# An antibody Fv against ribosomal protein bS6

The surface this binder covers is a stretch of β-strands flanked by helices, where acidic side chains lie among aromatic and aliphatic ones. It belongs to the small ribosomal subunit protein bS6 from Bacteroidota.

Target sequence: MKRHYETVFILTPVLSQIKVEETVEKIQNFLKEKNAMVEYHESWGLKKLAYSINNKTTGYYELIQFQIDYTKASKNKNIISDLDLNFKRDEKVIRFLTVKLDKYALVYAKNRIQKIKSFKIDNYDR

Starting Fv: VH: QVQLVQSGAEVKKPGASVKVSCKAFGYTFLEASIHWVRQAPGQGLEWVGWINPLFDVTRYAQKFQGRVTMTRDTSISTAYMELSRLRSDDTAVYYCARRRFIFGRGLDSWGQGTMVTVSS VL: DIQMTQSPSSVSASVGDRVTIACQASQQLFNNFNWYQQRPGKAPQLLIYAIDKLQSGVPSRFSGSGSGTDFTLTINSLQPEDFATYYCQQSYFSRYTFGGGTKLEIK

In silico complex, binder last:
């Protein structure tokens, strides 16, 4: 069974472009090592936050879409929690939100970005 | 049937600006990015940039940063590329192409192209 | 930006021939590599995505391969409609770069 996900994460604005690229590449490599397939990546550059975080009013927005094939191995069952932990442990990442994509995903896409900008992370699966 | 229909050919003098339009048919405009790719006569393809119409987010090739602006009007499913301070080496066919967000597979639909001629 | 070097810049071949086109990236890529076909006077068309996956409607005589920095497009048993220009393309970090193109001409 293949499932599709989207993660949006915000990096601290103090990073150089090289460091932004290295951080995103680390996430892509992590996904590849877990046999997830990166399907789409979109880099938005510096964008405003809804309110400041540690005196920062901007951040580098990154969007990655990926596929996990849960029929292949039991190693895949922890990928989302491991990704979230990777984000939490990375001091360069100031916010993130990972959601499952389905037929309604584009209808709610604006709401997801607005929530990550505001530091509110609602459970879309309620 | 997916279709991207572009505005007609333009002739401009150096220093002027040009704005090319790209109207989308046959799919939901907000579900894909629109890329702009140009091709000078007898030359290869050159990426100019993209716009994500859902979030109004843009990314430009470094060469065009500061001279290009990409916009959209979601009410008429139309994307625009404006290139300013035109030079003779901006003479090219300008294509729009789409890249779907969900299950996208590259630039899978292209407009017919818009010839922009810059002559002094 | 990542530079894409295609070779050869042109090749002459006959209907029925096998042709191989190479593309080299200036740094390592993942699966963010595509091939496009452009017939004379027409817009480009997506041919192969994610290195080796055929776009819908593309004949099986086309195949892609490669990894890292080195990629190859192969056309088995050329048909008259295959005489066109072929472009490789990378999309690393959502910044796109095309190769210089390879023009495939009838001998």
């Amino acid at each position: 069974m293949k499932r599709h996900y989207e993660t949006v994460f915000i990096l601290t604005p103090v990073l150089s472009q090289i460091k932004v690229e290295e951080t995103v590449e680390k996430i892509q490599n992590f996904l590849k090592e877990k046999n997830a397939m990166v399907e789409y990546h979109e880099s938005w550059g510096l964008k405003k936050l809804a309110y400041s975080i540690n005196n920062k009013t901007t951040g580098y927005y990154e969007l990655i879409q990926f596929q996990i094939d849960y029929t292949k191995a039991s190693k895949n069952k922890n990928i989302i929690s491991d990704l979230d932990l990777n984000f939490k442990r990375d001091e360069k990442v100031i916010r993130f939100l990972t959601v499952k994509l389905d037929k309604y995903a584009l209808v709610y896409a604006k709401n997801r970005i607005q929530k990550i900008k505001s530091f509110k992370i609602d459970n879309y699966d309620r | 049937q997916v279709q991207l229909v572009q505005s007609g050919a333009e002739v401009k003098k150096p220093g002027a600006s040009v704005k090319v339009s790209c109207k989308a048919f046959g799919y939901t405009f907000l579900e894909a990015s629109i890329h702009w790719v140009r091709q000078a006569p007898g030359q290869g393809l050159e990426w100019v940039g993209w716009i994500n119409p859902l979030f109004d987010v843009t990314r430009y090739a470094q060469k065009f940063q500061g001279r290009v602006t990409m916009t959209r009007d979601t009410s008429i499913s139309t994307a625009y590329m404006e290139l300013s301070r035109l030079r003779s080496d901006d003479t090219a066919v300008y294509y729009c192409a789409r890249r779907r967000f969900i299950f996208g597979r590259g630039l899978d639909s292209w407009g017919q192209g818009t010839m922009v001629t810059v002559s002094s | 930006d990542i530079q894409m070097t295609q070779s050869p810049s042109s090749v002459s071949a006959s209907v029925g021939d096998r042709v191989t086109i190479a593309c080299q990236a200036s740094q390592q890529l993942f699966n963010n590599f595509n091939w496009y076909q452009q017939r004379p006077g027409k817009a480009p068309q997506l041919l192969i995505y994610a290195i080796d996956k055929l776009q819908s409607g593309v004949p099986s005589r086309f195949s892609g391969s490669g990894s890292g920095t080195d990629f190859t497009l192969t056309i088995n048993s050329l048909q008259p409609e295959d005489f066109a220009t072929y472009y490789c393309q990378q999309s690393y970090f959502s910044r796109y770069t095309f190769g210089g193109g390879t023009k495939l001409e009838i001998k």

All structures and binding outcomes here are computed, not measured. Binder residues are marked heavy or light and numbered sequentially along each chain; unmarked residues belong to the target. Each mutant is compared with the parent, the best design so far.

## The central strand and the neighbouring helix

Heavy N52 hydrogen-bonds to E42, and heavy R59 to the side chain and backbone of S43. Do heavy N52F and heavy R59I together sacrifice binding strength?

Yes, predicted strength drops sharply, and the parent stays. The mutant cannot be placed reliably on the target. Neither new side chain can form the old hydrogen bonds, a likely cause, though the two effects cannot be separated.

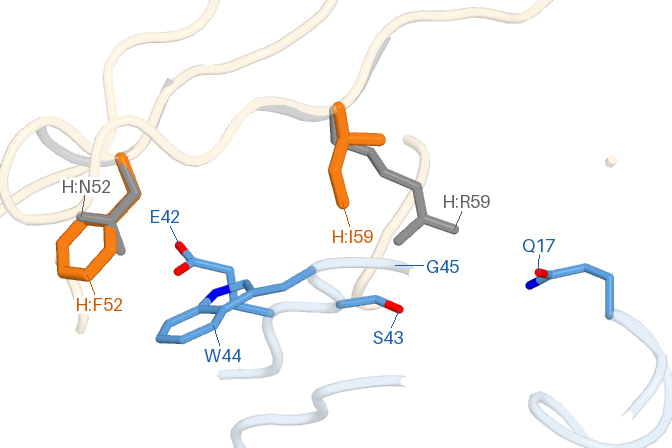
Heavy N52F and heavy R59I laid onto the parent's pose near E42, S43 and W44, with old side chains gray, new ones orange and target residues blue. In every panel, a dashed line is a polar contact in that particular model; the text follows the consensus of the predictions, so the two can differ.

Heavy E31 rests against L106, and light F30 against Q28 and N29. If we make heavy E31F and light F30E, do we lose affinity?

Yes, predicted affinity falls, and neither swap is kept. The pose is too uncertain to assign contacts. Trading the light-chain ring for a charge may cost packing, but the bulkier heavy-chain residue could also contribute.

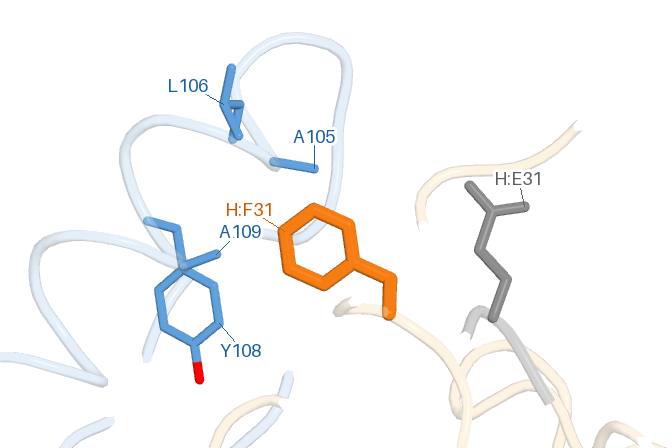
Heavy E31F beside A105, L106 and A109.

What impact does light F30D alone, replacing the ring that lies on Q28 and N29, have on binding strength?

Computed strength decreases, so the parent is unchanged. Again no dependable pose emerges. Both mutants with an acid here fare worse, suggesting that this helix face prefers a broad, uncharged partner. Nearby E25 might also repel a carboxylate.

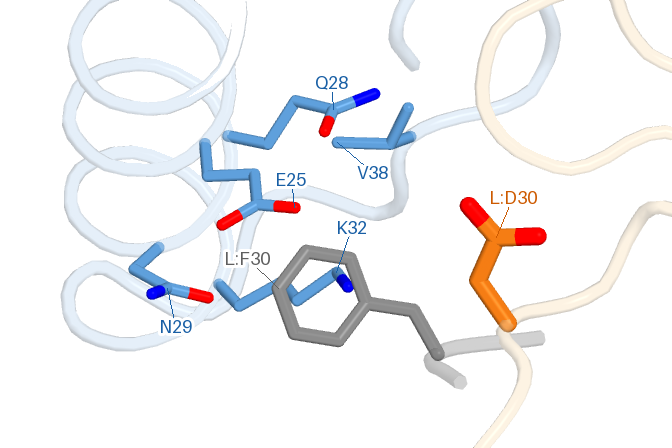
Light F30D near E25, Q28, N29 and K32.

## Around the CDR3 loops

Heavy F101 lies against L106. Would heavy F101I compromise the binder's hold?

Unlikely; the hold is predicted to tighten, and this mutant becomes the parent. Heavy I101 hydrogen-bonds to Q65 through its backbone. Elsewhere, light F93 gains contact with E62, while heavy S33 loses its bond to E42. Since the new bond uses the main chain, the smaller side chain probably helps by letting the loop settle differently.

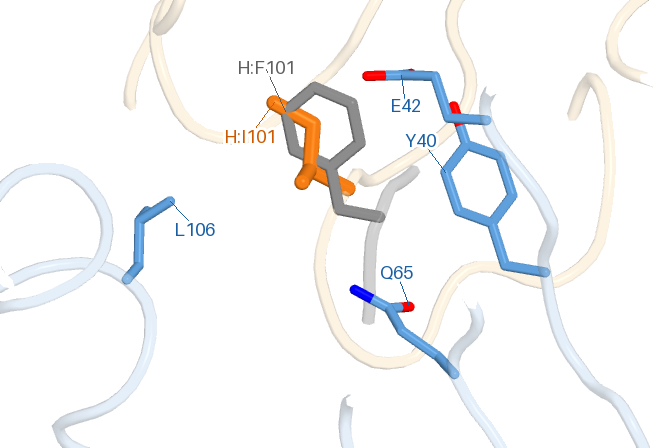
Heavy F101I among Y40, E42, Q65 and L106.

Heavy R99 bonds to the E39 backbone and leans on Y40. Light S94 bonds to the backbone of H41 and S43 and touches E42. What happens to affinity when heavy R99Y and light S94Y are introduced?

Modelled affinity falls steeply, and both swaps are dropped. No trustworthy pose is available, but rigid rings plausibly cannot reproduce these hydrogen bonds to the strand, and tyrosine may be too large for the serine's space.

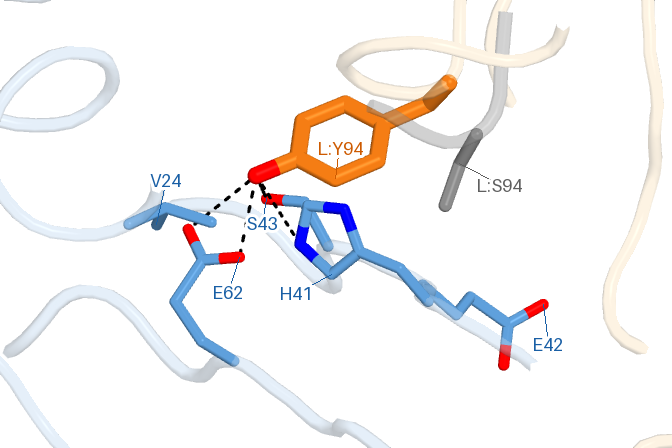
Light S94Y beside H41, E42 and S43.

Heavy F103 contacts H4 and L101. In brief, what is the expected effect of heavy F103Y?

It is expected to diminish binding, so the phenylalanine stays. Tyrosine keeps H4 but loses L101. Contacts of heavy L54 with K110 and light F93 with E62 also disappear. The added hydroxyl may be awkward to accommodate near the nonpolar L101, shifting the ring.

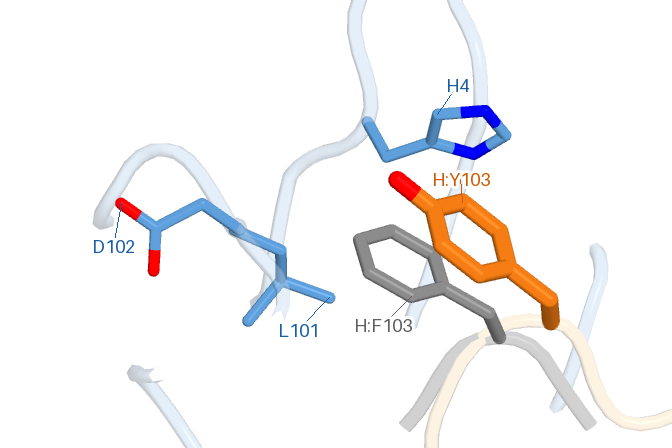
Heavy F103Y with H4, L101 and D102.

With heavy E31 on L106 and heavy F103 on H4 and L101, does combining heavy E31S and heavy F103I sacrifice binding strength?

Yes, predicted strength is lost, and the parent stands. Heavy S31 still meets L106, but heavy I103 reaches only H4, and the same K110 and E62 contacts vanish. Both replacements of heavy F103 thus lose L101, hinting that phenylalanine best spans this patch, although the serine may share the blame.

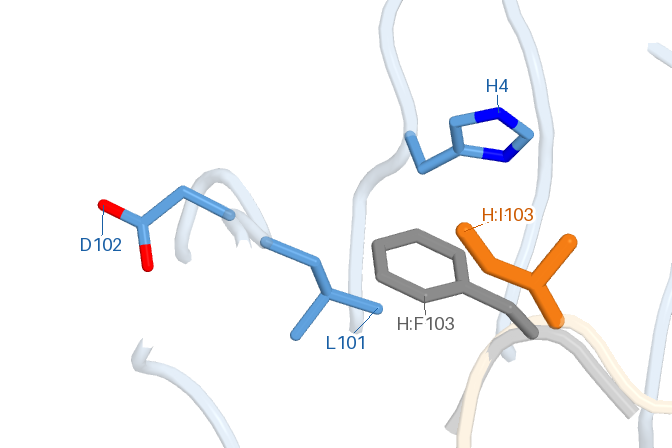
Heavy F103I with H4, L101 and D102.

## Along the strand from M37 to S43

Heavy L30 only grazes L106, while light N31 touches M37 and hydrogen-bonds to the V38 backbone. Do we lose affinity with heavy L30F and light N31I?

Yes, computed affinity falls, and the pair is set aside. Heavy F30 finds no lasting contact, and light I31 sits against E39 instead of its former partners. Heavy R99 loses its bond to the E39 backbone, heavy L54 leaves K110, and heavy F55 leaves A109. A plausible cause is that isoleucine has no amide to offer the strand's backbone.

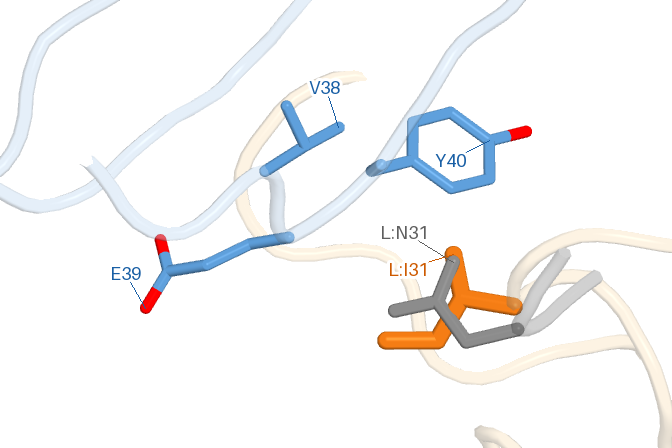
Light N31I near V38, E39 and Y40, with the parent laid onto the mutant's pose.

Heavy W50 presses against E42, and light F93 spreads over V20, E21, V24, H41, S43 and E62. How do heavy W50K and light F93H affect binding strength?

Predicted strength decreases greatly, and neither swap carries forward. The mutant's placement is unresolved. Lysine might seem a natural partner for E42, but it lacks tryptophan's flat surface, and histidine is a more polar neighbour for the target's valines. Either change could be responsible.

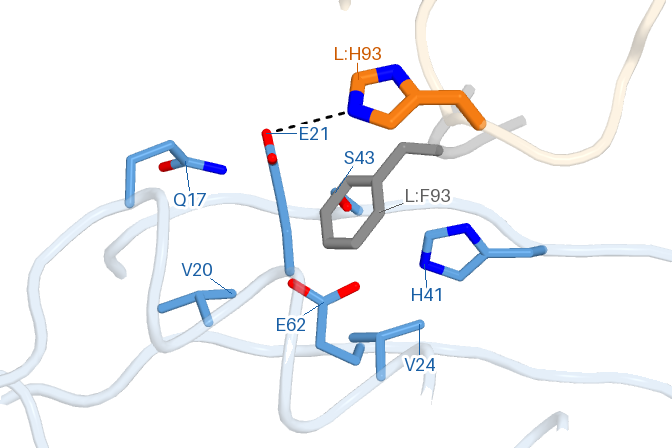
Light F93H among V20, E21, V24 and H41.

Heavy R59 hydrogen-bonds to the side chain and backbone of S43. Is heavy R59Q likely to compromise the hold?

Yes, the modelled hold loosens, and the arginine remains. Glutamine merely brushes S43. It can donate hydrogen bonds but is probably too short here, a limitation shared by the isoleucine tried earlier.

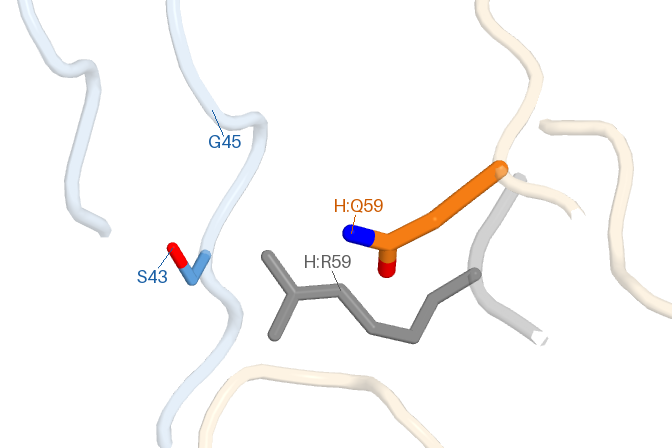
Heavy R59Q beside S43 and G45.

## The flanking helices

Light Y92 touches and hydrogen-bonds to E25, while light F93 covers the patch around V20, V24 and H41. What happens to affinity with light Y92K and light F93L?

Predicted affinity rises, and both swaps enter the parent. Light K92 forms a salt bridge with E25, and light L93 covers a smaller area comprising E21, V24 and H41. Light S94 adds hydrogen bonds to H41 and heavy S33 regains E42, though heavy R59 loses the S43 backbone. Charge pairing and a better-seated loop may both help; neither swap is tested alone.

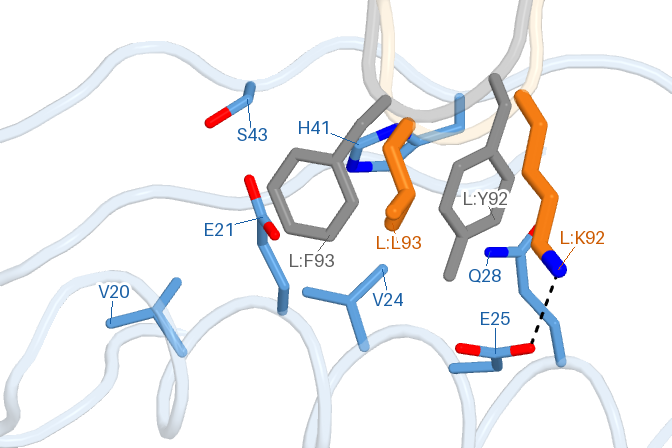
Light Y92K and light F93L facing E21, V24, E25 and H41.

Heavy L54 rests on K110, and light A50 has no consistent target contact. What effect should we expect from heavy L54E with light A50Y?

They are expected to enhance binding, and this mutant becomes the parent. Light Y50 now lies against E39, whereas heavy E54 only skims A109 and R112. Heavy F55 trades K110 for K47, heavy I101 gains Y40, and heavy I102 gains A109. Packing of heavy N52 on E42 and light L93 on E21 is lost. The tyrosine may fill a gap, and the glutamate may suit the basic helix even without a salt bridge, but their shares are unknown.

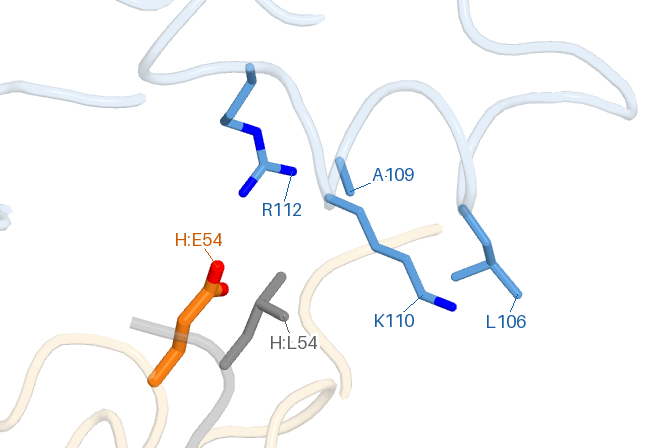
Heavy L54E near L106, A109, K110 and R112.

Light L93 now sits on V24. Does light L93V sacrifice binding strength?

Yes, a great deal in the prediction, so the leucine stays. Valine touches E21 instead of V24. Its shorter, β-branched side chain probably cannot reach the hydrophobic spot that both leucine and phenylalanine cover.

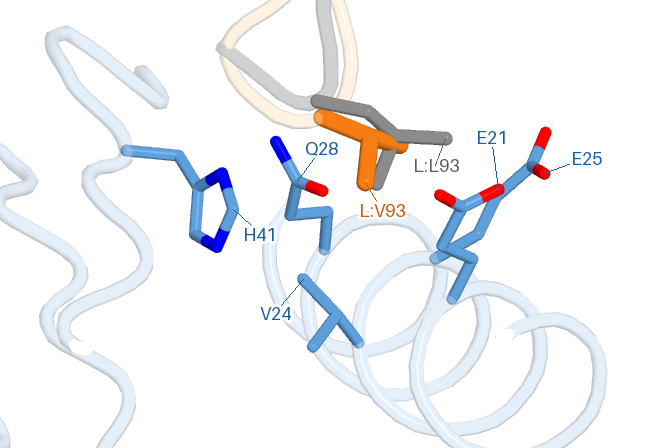
Light L93V beside E21, V24 and H41.

Heavy E54 makes only glancing contact with A109 and R112, as does light Y96 with Y40. If we make heavy E54I and light Y96A, do we lose affinity?

Yes, computed affinity falls sharply, and the parent is retained. Heavy I54 grazes L106 and A109, and light A96 has no stable contact. The recent heavy-chain gains at K47, Y40 and A109 disappear, while new contacts form with A105, D102 and M37. These shifts do not readily explain so large a drop. The tyrosine may support neighbouring loops, or the glutamate's charge may matter at a distance.

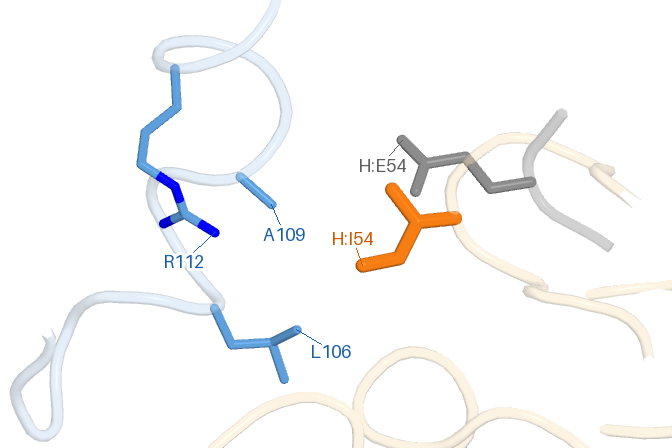
Heavy E54I near L106, A109 and R112.

## The whole interface

The best design carries heavy L54E and F101I with light A50Y, Y92K and F93L. It is predicted to bind far better than the start, with a confidently modelled interface.

Its sequence: VH: QVQLVQSGAEVKKPGASVKVSCKAFGYTFLEASIHWVRQAPGQGLEWVGWINPEFDVTRYAQKFQGRVTMTRDTSISTAYMELSRLRSDDTAVYYCARRRIIFGRGLDSWGQGTMVTVSS VL: DIQMTQSPSSVSASVGDRVTIACQASQQLFNNFNWYQQRPGKAPQLLIYYIDKLQSGVPSRFSGSGSGTDFTLTINSLQPEDFATYYCQQSKLSRYTFGGGTKLEIK

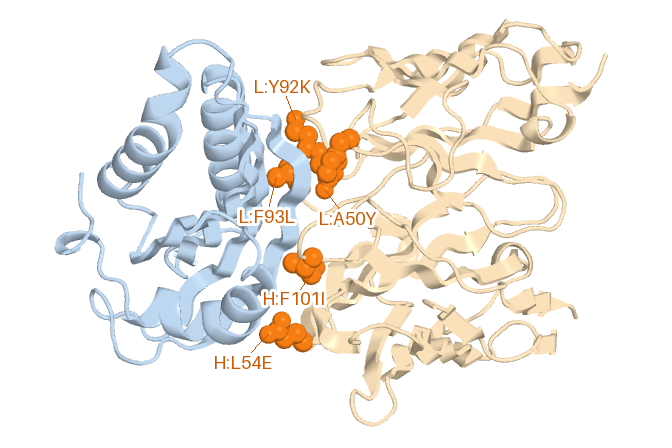
The final complex, with the target pale blue, the binder pale orange and side chains that differ from the start as orange spheres.

Along the central strand, the predictions favor small hydrogen-bonding residues: light N31 at V38, light S94 at H41 to S43, and heavy S33 and N52 at E42. Larger side chains pack around them, with heavy W50 on E42, heavy R99 and I101 on Y40, heavy F55 on W44, and light Y50 on E39.

On one flank, they favor a ring at light 30, leucine at light 93 to reach V24, and positive charges at light 92 and 95 opposite E25 and E21. On the other, they favor nonpolar heavy I102 and F103 around L101.

They disfavor acids at light 30, valine at light 93, tyrosine at heavy 103, shortening heavy R59, and hydrophobic or bulky replacements for the strand's polar partners. Heavy E54 and light Y96 are also best retained: although they scarcely touch the target, replacing them together carries a large predicted cost.